# A Designed Minibinder on an ATP-Binding Cassette Domain: A Case Study

The target is an ATP-binding cassette domain-containing protein from a Leptospiraceae bacterium.

Target sequence: MRLLDLTDVNVGYGHTVVAGPITLTLQSGSALLIAGPNGAGKTTLLRTIVGFQKPISGTIQRFTDRLALVPQSGNRNTDMPMSIQSALQYAHPDYVRPGSLLCKNRVSNDTDRALEIVGLLERRRMQIANCSGGEWQRFLIARALLLNPEILILDEPMSALDQDARRSLIDLLQSLRSNRERPMGLILTGHELNASGMYTDVYSLKVH

Starting design, a minibinder: MSEEVKELIEAAKELLEELAKEEDEEKIRRISRVLYVLFQEIFVNGMGNDEAMEALKSLIKEFVEILEKIKR

Here is the predicted structure of the unmutated complex.
């Protein structure tokens, strides 16, 4: 089942193209690697795919509106006294629209399930400041899962992880693709040299 | 505030303007979905910056107000 089509897409800022032209297709259950060196426009491309900005030219057809983004492991503020559970509840779509008791129960249940999927449920009360790099990455994935995505977009998800954490993350991502009811399509960025065998397709970007 | 967070906030403002005048239910759902992703991004990248967090609260308030008007 087709999830996303790009046809002759150029991305960038104003009229300055940083990546493209790009023609590619994502299917349900696929794992697409967008490979390229730093400065090749990978993050700009992902932001354009998710809809933060429009392409400079070309067309993007989305056959689903259920996209979610896992950004690069960014800086996190260690000064905030917030548990993983609390931070994840703030990220739930229904948290923005608080209402009935059913909404609060749904937020709590969805949060616990996302934490269970990424292997953080037993640590849900841990402070964000105490997360390892791997635990922080899993939190970001749990946060994205709250949007119930059909396309999960991950910006260089392996770059800050040691070998064991990379292997664990690959296992998690492969399990997300095998969801029986609706296999998730994955778009990841990174370097080809670190290919793990999990990718079904590779698209290479060149520095523009 | 970082340039990246400023760009995310500006993207959210543009999408809110688009949402406010949109009547097609499929497009409303699509724009709303992108805004949820933007809010998540602004929160993580702006965490610990008071100006960014105030901007995020304002964006969310506007989003809710627009959605309430759409519901009639």
């Amino acid at each position: 089942m087709r999830l996303l089509d790009l046809t002759d897409v150029n991305v960038g800022y104003g009229h300055t193209v940083v990546a493209g032209p790009i023609t590619l297709t994502l299917q349900s259950g696929s794992a697409l690697l967008i490979a390229g060196p730093n400065g090749a426009g990978k993050t700009t491309l992902l932001r354009t795919i998710v809809g933060f900005q429009k392409p400079i030219s070309g067309t993007i057809q989305r056959f689903t509106d259920r996209l979610a983004l896992v950004p690069q492991s960014g800086n996190r503020n260690t000064d905030m006294p917030m548990s993983i559970q609390s931070a994840l509840q703030y990220a739930h779509p229904d948290y923005v629209r608080p209402g009935s008791l059913l909404c609060k129960n749904r937020v709590s249940n969805d949060t616990d399930r996302a934490l269970e999927i990424v292997g953080l449920l037993e640590r849900r009360r841990m402070q964000i400041a105490n997360c390892s790099g791997g635990e922080w990455q899993r939190f970001l994935i749990a946060r994205a899962l709250l949007l119930n995505p059909e396309i999960l977009i991950l910006d260089e998800p392996m770059s800050a992880l040691d070998q064991d954490a990379r292997r664990s993350l690959i296992d998690l991502l492969q399990s997300l693709r095998s969801n029986r009811e609706r296999p998730m399509g994955l778009i990841l960025t990174g370097h080809e040299l670190n290919a793990s065998g999990m990718y079904t397709d590779v698209y290479s970007l060149k520095v523009h | 505030m970082s340039e990246e967070v400023k760009e995310l906030i500006e993207a959210a403002k543009e999408l809110l303007e688009e949402l406010a005048k949109e009547e097609d239910e499929e497009k409303i759902r699509r724009i709303s979905r992108v805004l949820y992703v933007l809010f998540q991004e602004i929160f993580v990248n702006g965490m610990g910056n008071d100006e960014a967090m105030e901007a995020l609260k304002s964006l969310i308030k506007e989003f809710v107000e627009i959605l309430e008007k759409i519901k009639r």

Every structure, contact and change in binding described here was computed by a model that judges predicted interfaces; none was measured.

## 1. L15A and R33N

The interaction between the target and the variant carrying L15A and R33N was predicted to suffer badly, so the starting design remained the reference. In it, the binder's L15, on helix 1, made only slight contact with the target's G51. The binder's R33, on helix 2, did far more: it lay against the target's R66 and L147, and its side chain hydrogen-bonded to the backbone of L67 and L147, despite the like charge of R66 nearby. With both changes in place, the model no longer settled on a definite placement of the binder. Asparagine is shorter than arginine and uncharged, so it probably could not replace those contacts, though the pairing leaves the share of L15A unknown.

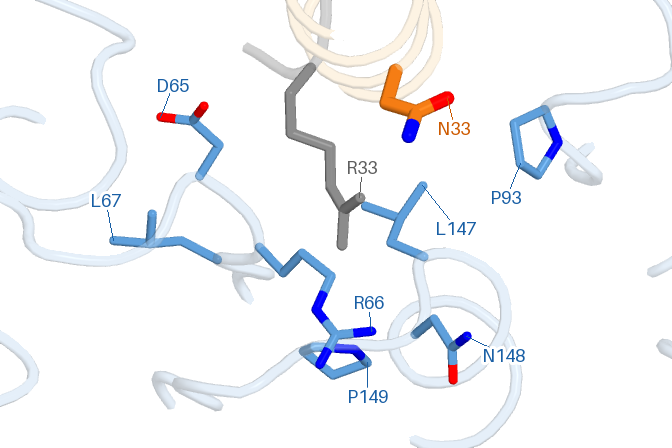
Close-up of R33N, with the old side chain in gray, the new one in orange and the target's residues, among them D65, R66, L67 and L147, in blue. Here and below, any dashes link polar atoms that lie close in one sampled model; only those that persist from model to model count as bonds in the text.

## 2. Y36H

The binder bearing Y36H was predicted to engage the target more tightly than the reference did, and it became the new reference. Position 36 is on helix 2, where the binder's Y36 had rested against the target's P93. H36 rested against the same proline. Histidine is smaller and more polar than tyrosine but still aromatic, so it can keep a flat face for a proline. That explains why the contact could survive, not why the prediction improved; the listed contacts leave the gain unexplained.

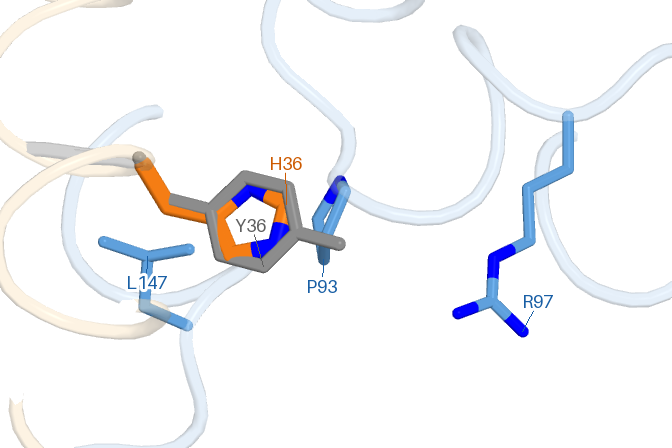
Close-up of Y36H, with the target's P93, R97 and L147.

## 3. R33G and H36M

Against the reference, R33G together with H36M was predicted to leave a far poorer binder, and the reference stood. The binder's M36 still lay against the target's P93, as H36 had. At position 33 the loss was plain: R33 had packed on the target's R66 and L147 and hydrogen-bonded to the backbone of L67 and L147, whereas G33 only grazed D65. Glycine has no side chain with which to make such contacts, which probably accounts for much of the drop. The effect of H36M alone cannot be separated out.

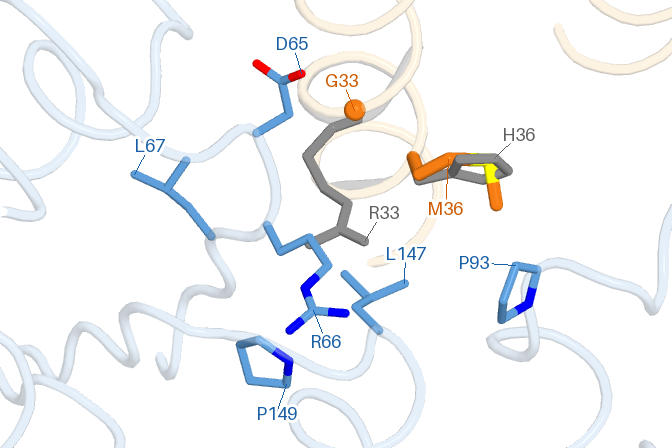
Close-up of R33G and H36M, with the target's D65, R66, L67, P93 and L147.

## 4. V34I and E41N

It seemed, by the model's prediction, that V34I and E41N, placed together in the reference, were favorable to binding, and the design carrying both became the new reference. Both positions are on helix 2. The binder's I34 covered the target's G51 and F52, just as V34 had. At position 41, the glutamate had packed on the target's F52, L69 and P71 and formed a salt bridge with R143. N41 kept the packing, gave up the salt bridge and hydrogen-bonded through its side chain to the backbone of L69.

Neighbors shifted too. The binder's V37 gained contact with the target's A68 and L147 while losing V50, and F43 reached M80; R33 lost its contact with L147 and its hydrogen bond to the L67 backbone. One plausible reading is that a neutral, polar side chain suits position 41 as well as a charged one, but the two changes were never tested apart.

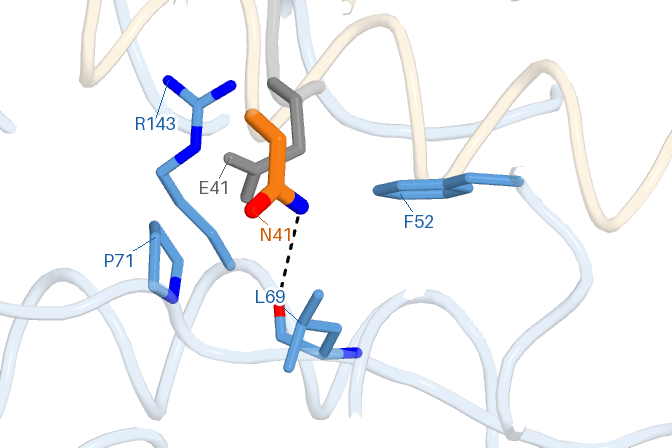
Close-up of E41N, with the target's F52, L69, P71 and R143.

## 5. V37F and G48I

The interaction between the target and the variant carrying V37F and G48I was predicted to suffer severely, and the reference was kept. The binder's V37, on helix 2, was packed among the target's F52, A68, L69 and L147. G48, in the loop after that helix, came only marginally near N77. With both changes, the model found no placement it could trust. Phenylalanine is much larger than valine and may have been too bulky for a site already in contact with four residues, but G48I could also have contributed.

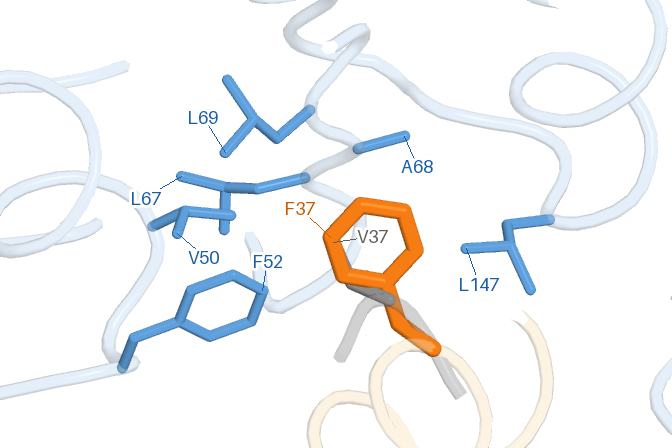
Close-up of V37F, with the target's V50, F52, A68, L69 and L147.

## 6. E7S and R33Q

The binder bearing E7S and R33Q was predicted to engage the target far less tightly than the reference did, so neither change was carried forward. On helix 1, the binder's E7 had formed a salt bridge with the target's R47; S7 kept only a hydrogen bond to it. On helix 2, R33 had packed on the target's D65 and R66 and hydrogen-bonded to the backbone of D65 and L147. Q33 retained a single listed contact, a hydrogen bond to the backbone of L67. Both changes removed a charge, and either loss, or both, could lie behind the decline.

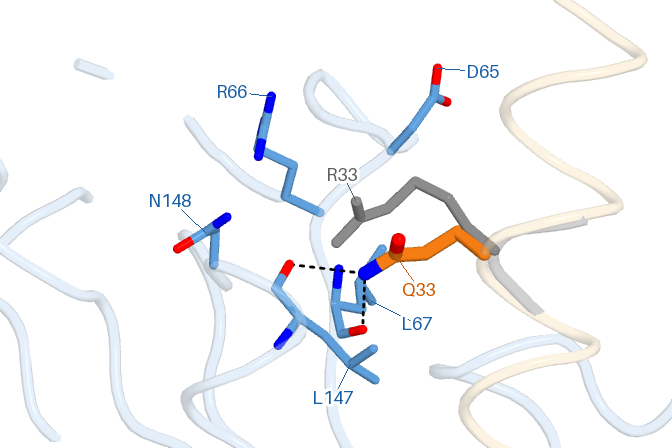
Close-up of R33Q, with the target's D65, R66, L67, L147 and N148.

## 7. G48Q

Against the reference, G48Q was predicted to leave the binder about as good as before, and the reference did not change. In the loop after helix 2, the binder's G48 had scarcely met the target's N77, while Q48 packed on it. Elsewhere, the binder's M53 lost its contact with the target's M80. The new contact may simply be too minor, or too nearly offset by that loss, to matter.

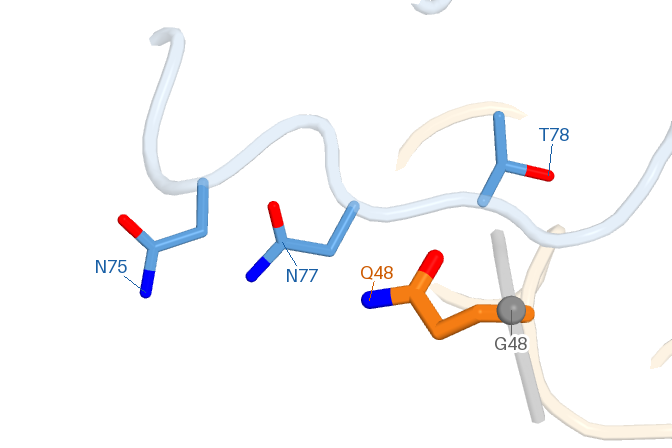
Close-up of G48Q, with the target's N75, N77 and T78.

## 8. R33Y and L38N

It seemed, by prediction, that R33Y and L38N, placed together in the reference, were strongly unfavorable to binding, and the reference stayed in place. Both positions are on helix 2. The binder's R33 packed on the target's D65 and R66 and hydrogen-bonded to the backbone of D65 and L147; L38 packed on F52. The changed design gave no reliable placement. Tyrosine is large but lacks arginine's positive charge, so size alone may not be enough at position 33. Polar asparagine is also a doubtful partner for F52, and the trial does not divide the blame.

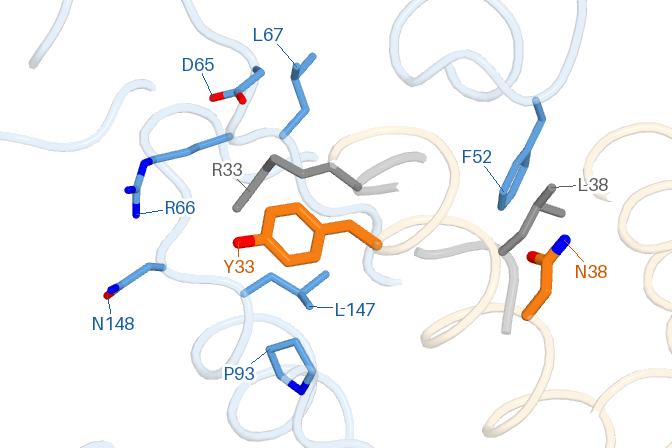
Close-up of R33Y and L38N, with the target's F52, D65, R66, L67 and L147.

## 9. E68I

The interaction between the target and the E68I variant was predicted to be essentially unaffected, and the reference was retained. Position 68 is on helix 3, and neither the binder's E68 nor I68 held a steady contact with the target. Small shifts appeared elsewhere: the binder's R33 touched the target's L147, Q40 hydrogen-bonded to the backbone of A91, and F43 let go of M80. With no lasting contact at the changed position, a near-neutral result is unsurprising.

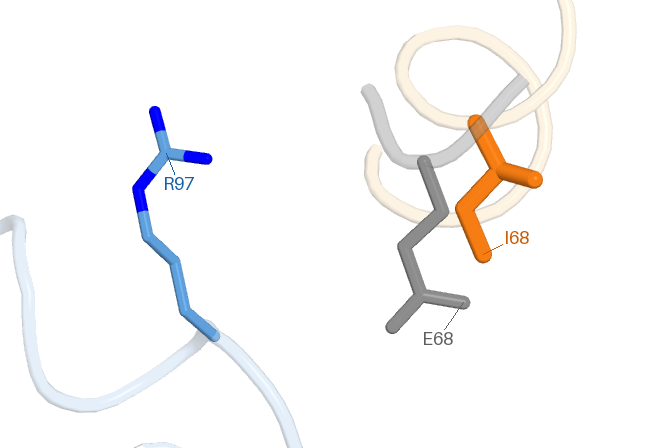
Close-up of E68I, with the target's R97.

## 10. Q40I

The binder bearing Q40I was predicted to engage the target far less tightly than the reference did, and the change was dropped. This was a single change, so the result belongs to position 40 alone. The binder's Q40, on helix 2, packed on the target's R143 and L147, and its side chain hydrogen-bonded to the backbone of R143. With I40, the model could not place the binder with confidence. Isoleucine is greasy and cannot form side-chain hydrogen bonds, so the likely cost was the loss of that polar link.

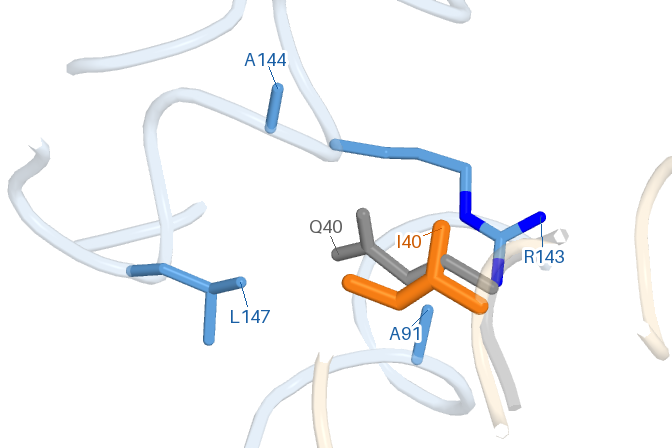
Close-up of Q40I, with the target's A91, R143, A144 and L147.

## 11. F43W

Against the reference, F43W was predicted to leave a better binder, and it became the new reference. At position 43 on helix 2, the binder's F43 had packed on the target's M80 and R143. W43 kept R143, gave up M80 and reached A87, I128 and F139. The binder's M47, in the following loop, also gained contact with the target's T78. Tryptophan's larger aromatic surface probably helped by covering more of this mostly nonpolar patch.

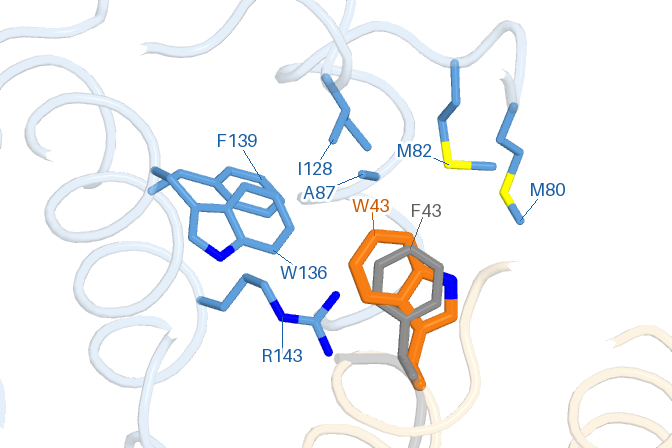
Close-up of F43W, with the target's M80, A87, I128, F139 and R143.

## 12. K71E

It seemed, from the prediction, that K71E, when placed in the reference, was inconsequential for binding, and the reference was unchanged. The binder's K71, on helix 3, had no steady contact with the target, whereas E71 formed a salt bridge with R97. The opposite charges suit each other, yet the prediction barely moved. Position 71 is next to the binder's last residue, and a chain end is often mobile, which may limit what such a bridge is worth.

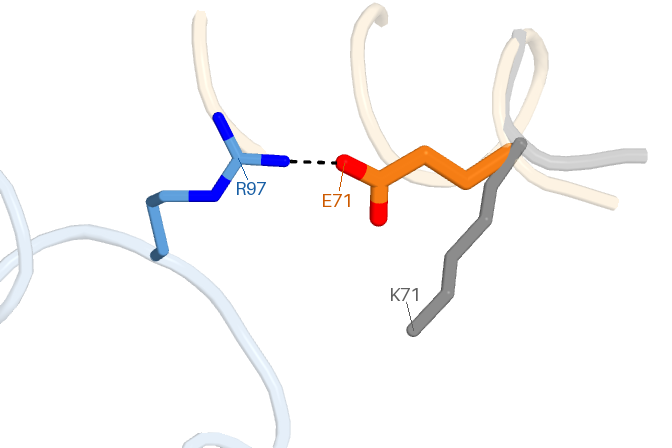
Close-up of K71E, with the target's R97.

## 13. A55E

The interaction between the target and the A55E variant was predicted to be much the same as before, and the reference was kept. On helix 3, neither the binder's A55 nor E55 steadily touched the target. The only listed shift was elsewhere, where the binder's V64 came to rest on the target's V96. A side chain that meets nothing on the target has little direct means of altering binding.

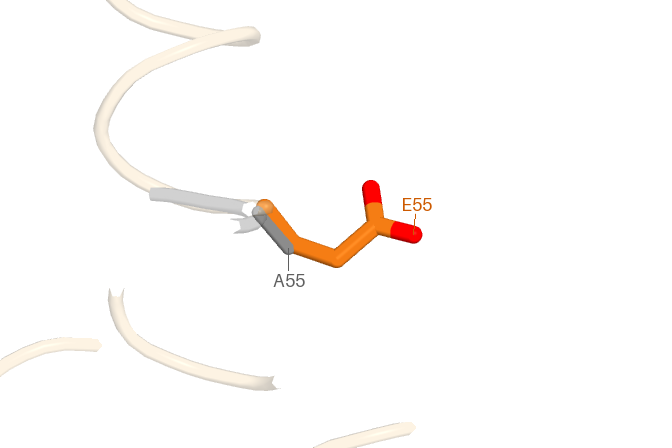
Close-up of A55E, with no target residue near enough to be drawn.

## 14. K21E

The binder bearing K21E was predicted to engage the target about as tightly as the reference did, so the reference remained. The change reversed a charge on helix 1, but neither the binder's K21 nor E21 had a steady contact with the target. The charge at this position probably lies too far from the interface to matter much.

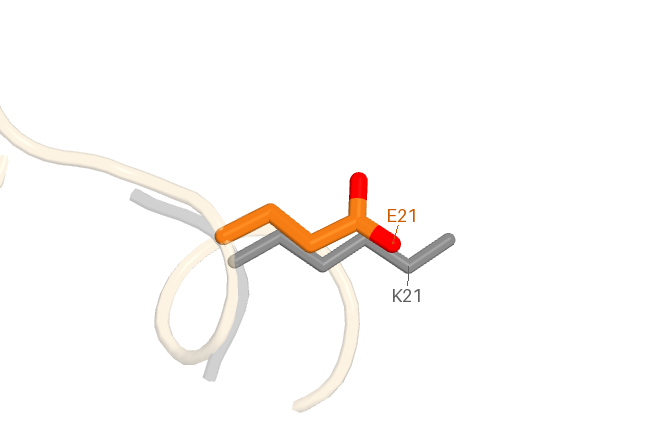
Close-up of K21E, with no target residue near enough to be drawn.

## 15. L38A and I70K

Against the reference, L38A with I70K was predicted to leave the binder practically unchanged, and the reference stood. On helix 2, the binder's A38 still packed on the target's F52, as L38 had. On helix 3, neither I70 nor K70 made steady contact. The binder's V64 gained the target's V96, while N41 lost F52 and M47 lost T78. Alanine is small but nonpolar, which may be enough to keep company with F52.

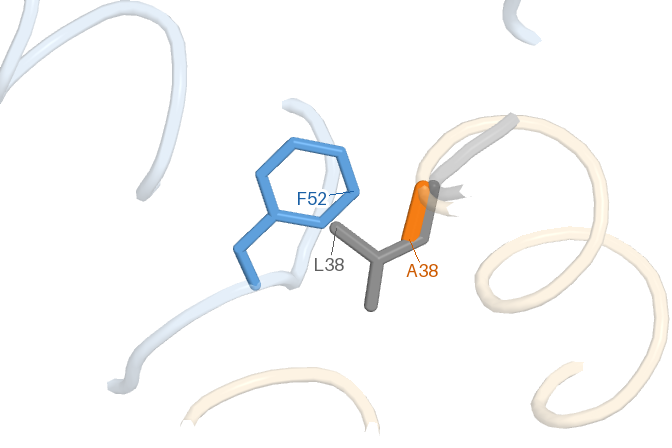
Close-up of L38A, with the target's F52.

## The final design

The best design was therefore the reference set by F43W. It differs from the starting design by V34I, Y36H, E41N and F43W, and was predicted to bind far better than that start.

Final design: MSEEVKELIEAAKELLEELAKEEDEEKIRRISRILHVLFQNIWVNGMGNDEAMEALKSLIKEFVEILEKIKR

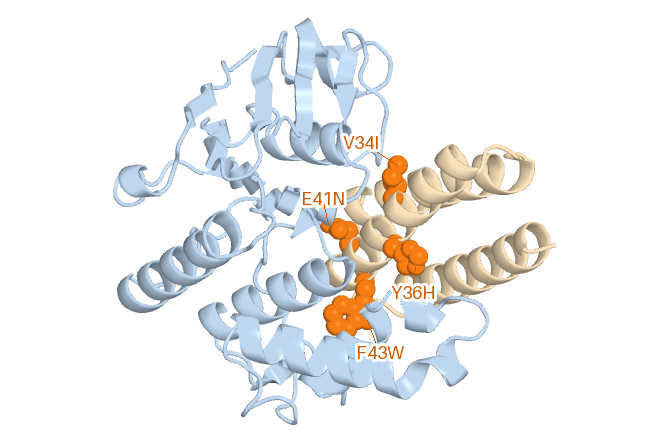
The whole final complex, with the target in pale blue, the binder in pale orange and the side chains that differ from the start as orange spheres.

## What this target wants from a binder

The predictions favor a binder whose helix 2 carries most of the interface. At position 33 they favor arginine, beside the target's D65, R66 and L147. Asparagine, glycine, glutamine and tyrosine all accompanied large losses, though always with a second change. At position 40 the evidence is cleaner: glutamine, able to hydrogen-bond to the target's backbone at R143, was favored, and isoleucine alone was very costly.

Between these polar anchors, the target's F52, A68, L69 and L147 call for a compact nonpolar side chain at position 37; phenylalanine there is best avoided, with the caution that it was tried only alongside G48I. Position 38 appears to accept leucine or alanine against F52, while asparagine is suspect. Position 43 favors a broad aromatic, tryptophan over phenylalanine, to cover A87, I128 and F139. Histidine was favored over tyrosine at position 36, for reasons the contacts do not show. Isoleucine at 34 and asparagine at 41 were favored as a pair.

On helix 1, acids at positions 4 and 7 suit the target's positively charged R47, although the one test of this, E7S, was paired with R33Q. Changes at positions 21, 55, 68 and 71 made little predicted difference, even when one added a salt bridge. The predictions thus favor keeping the arginine and glutamine anchors and fitting the nonpolar contacts between them, over adding charges at the edge.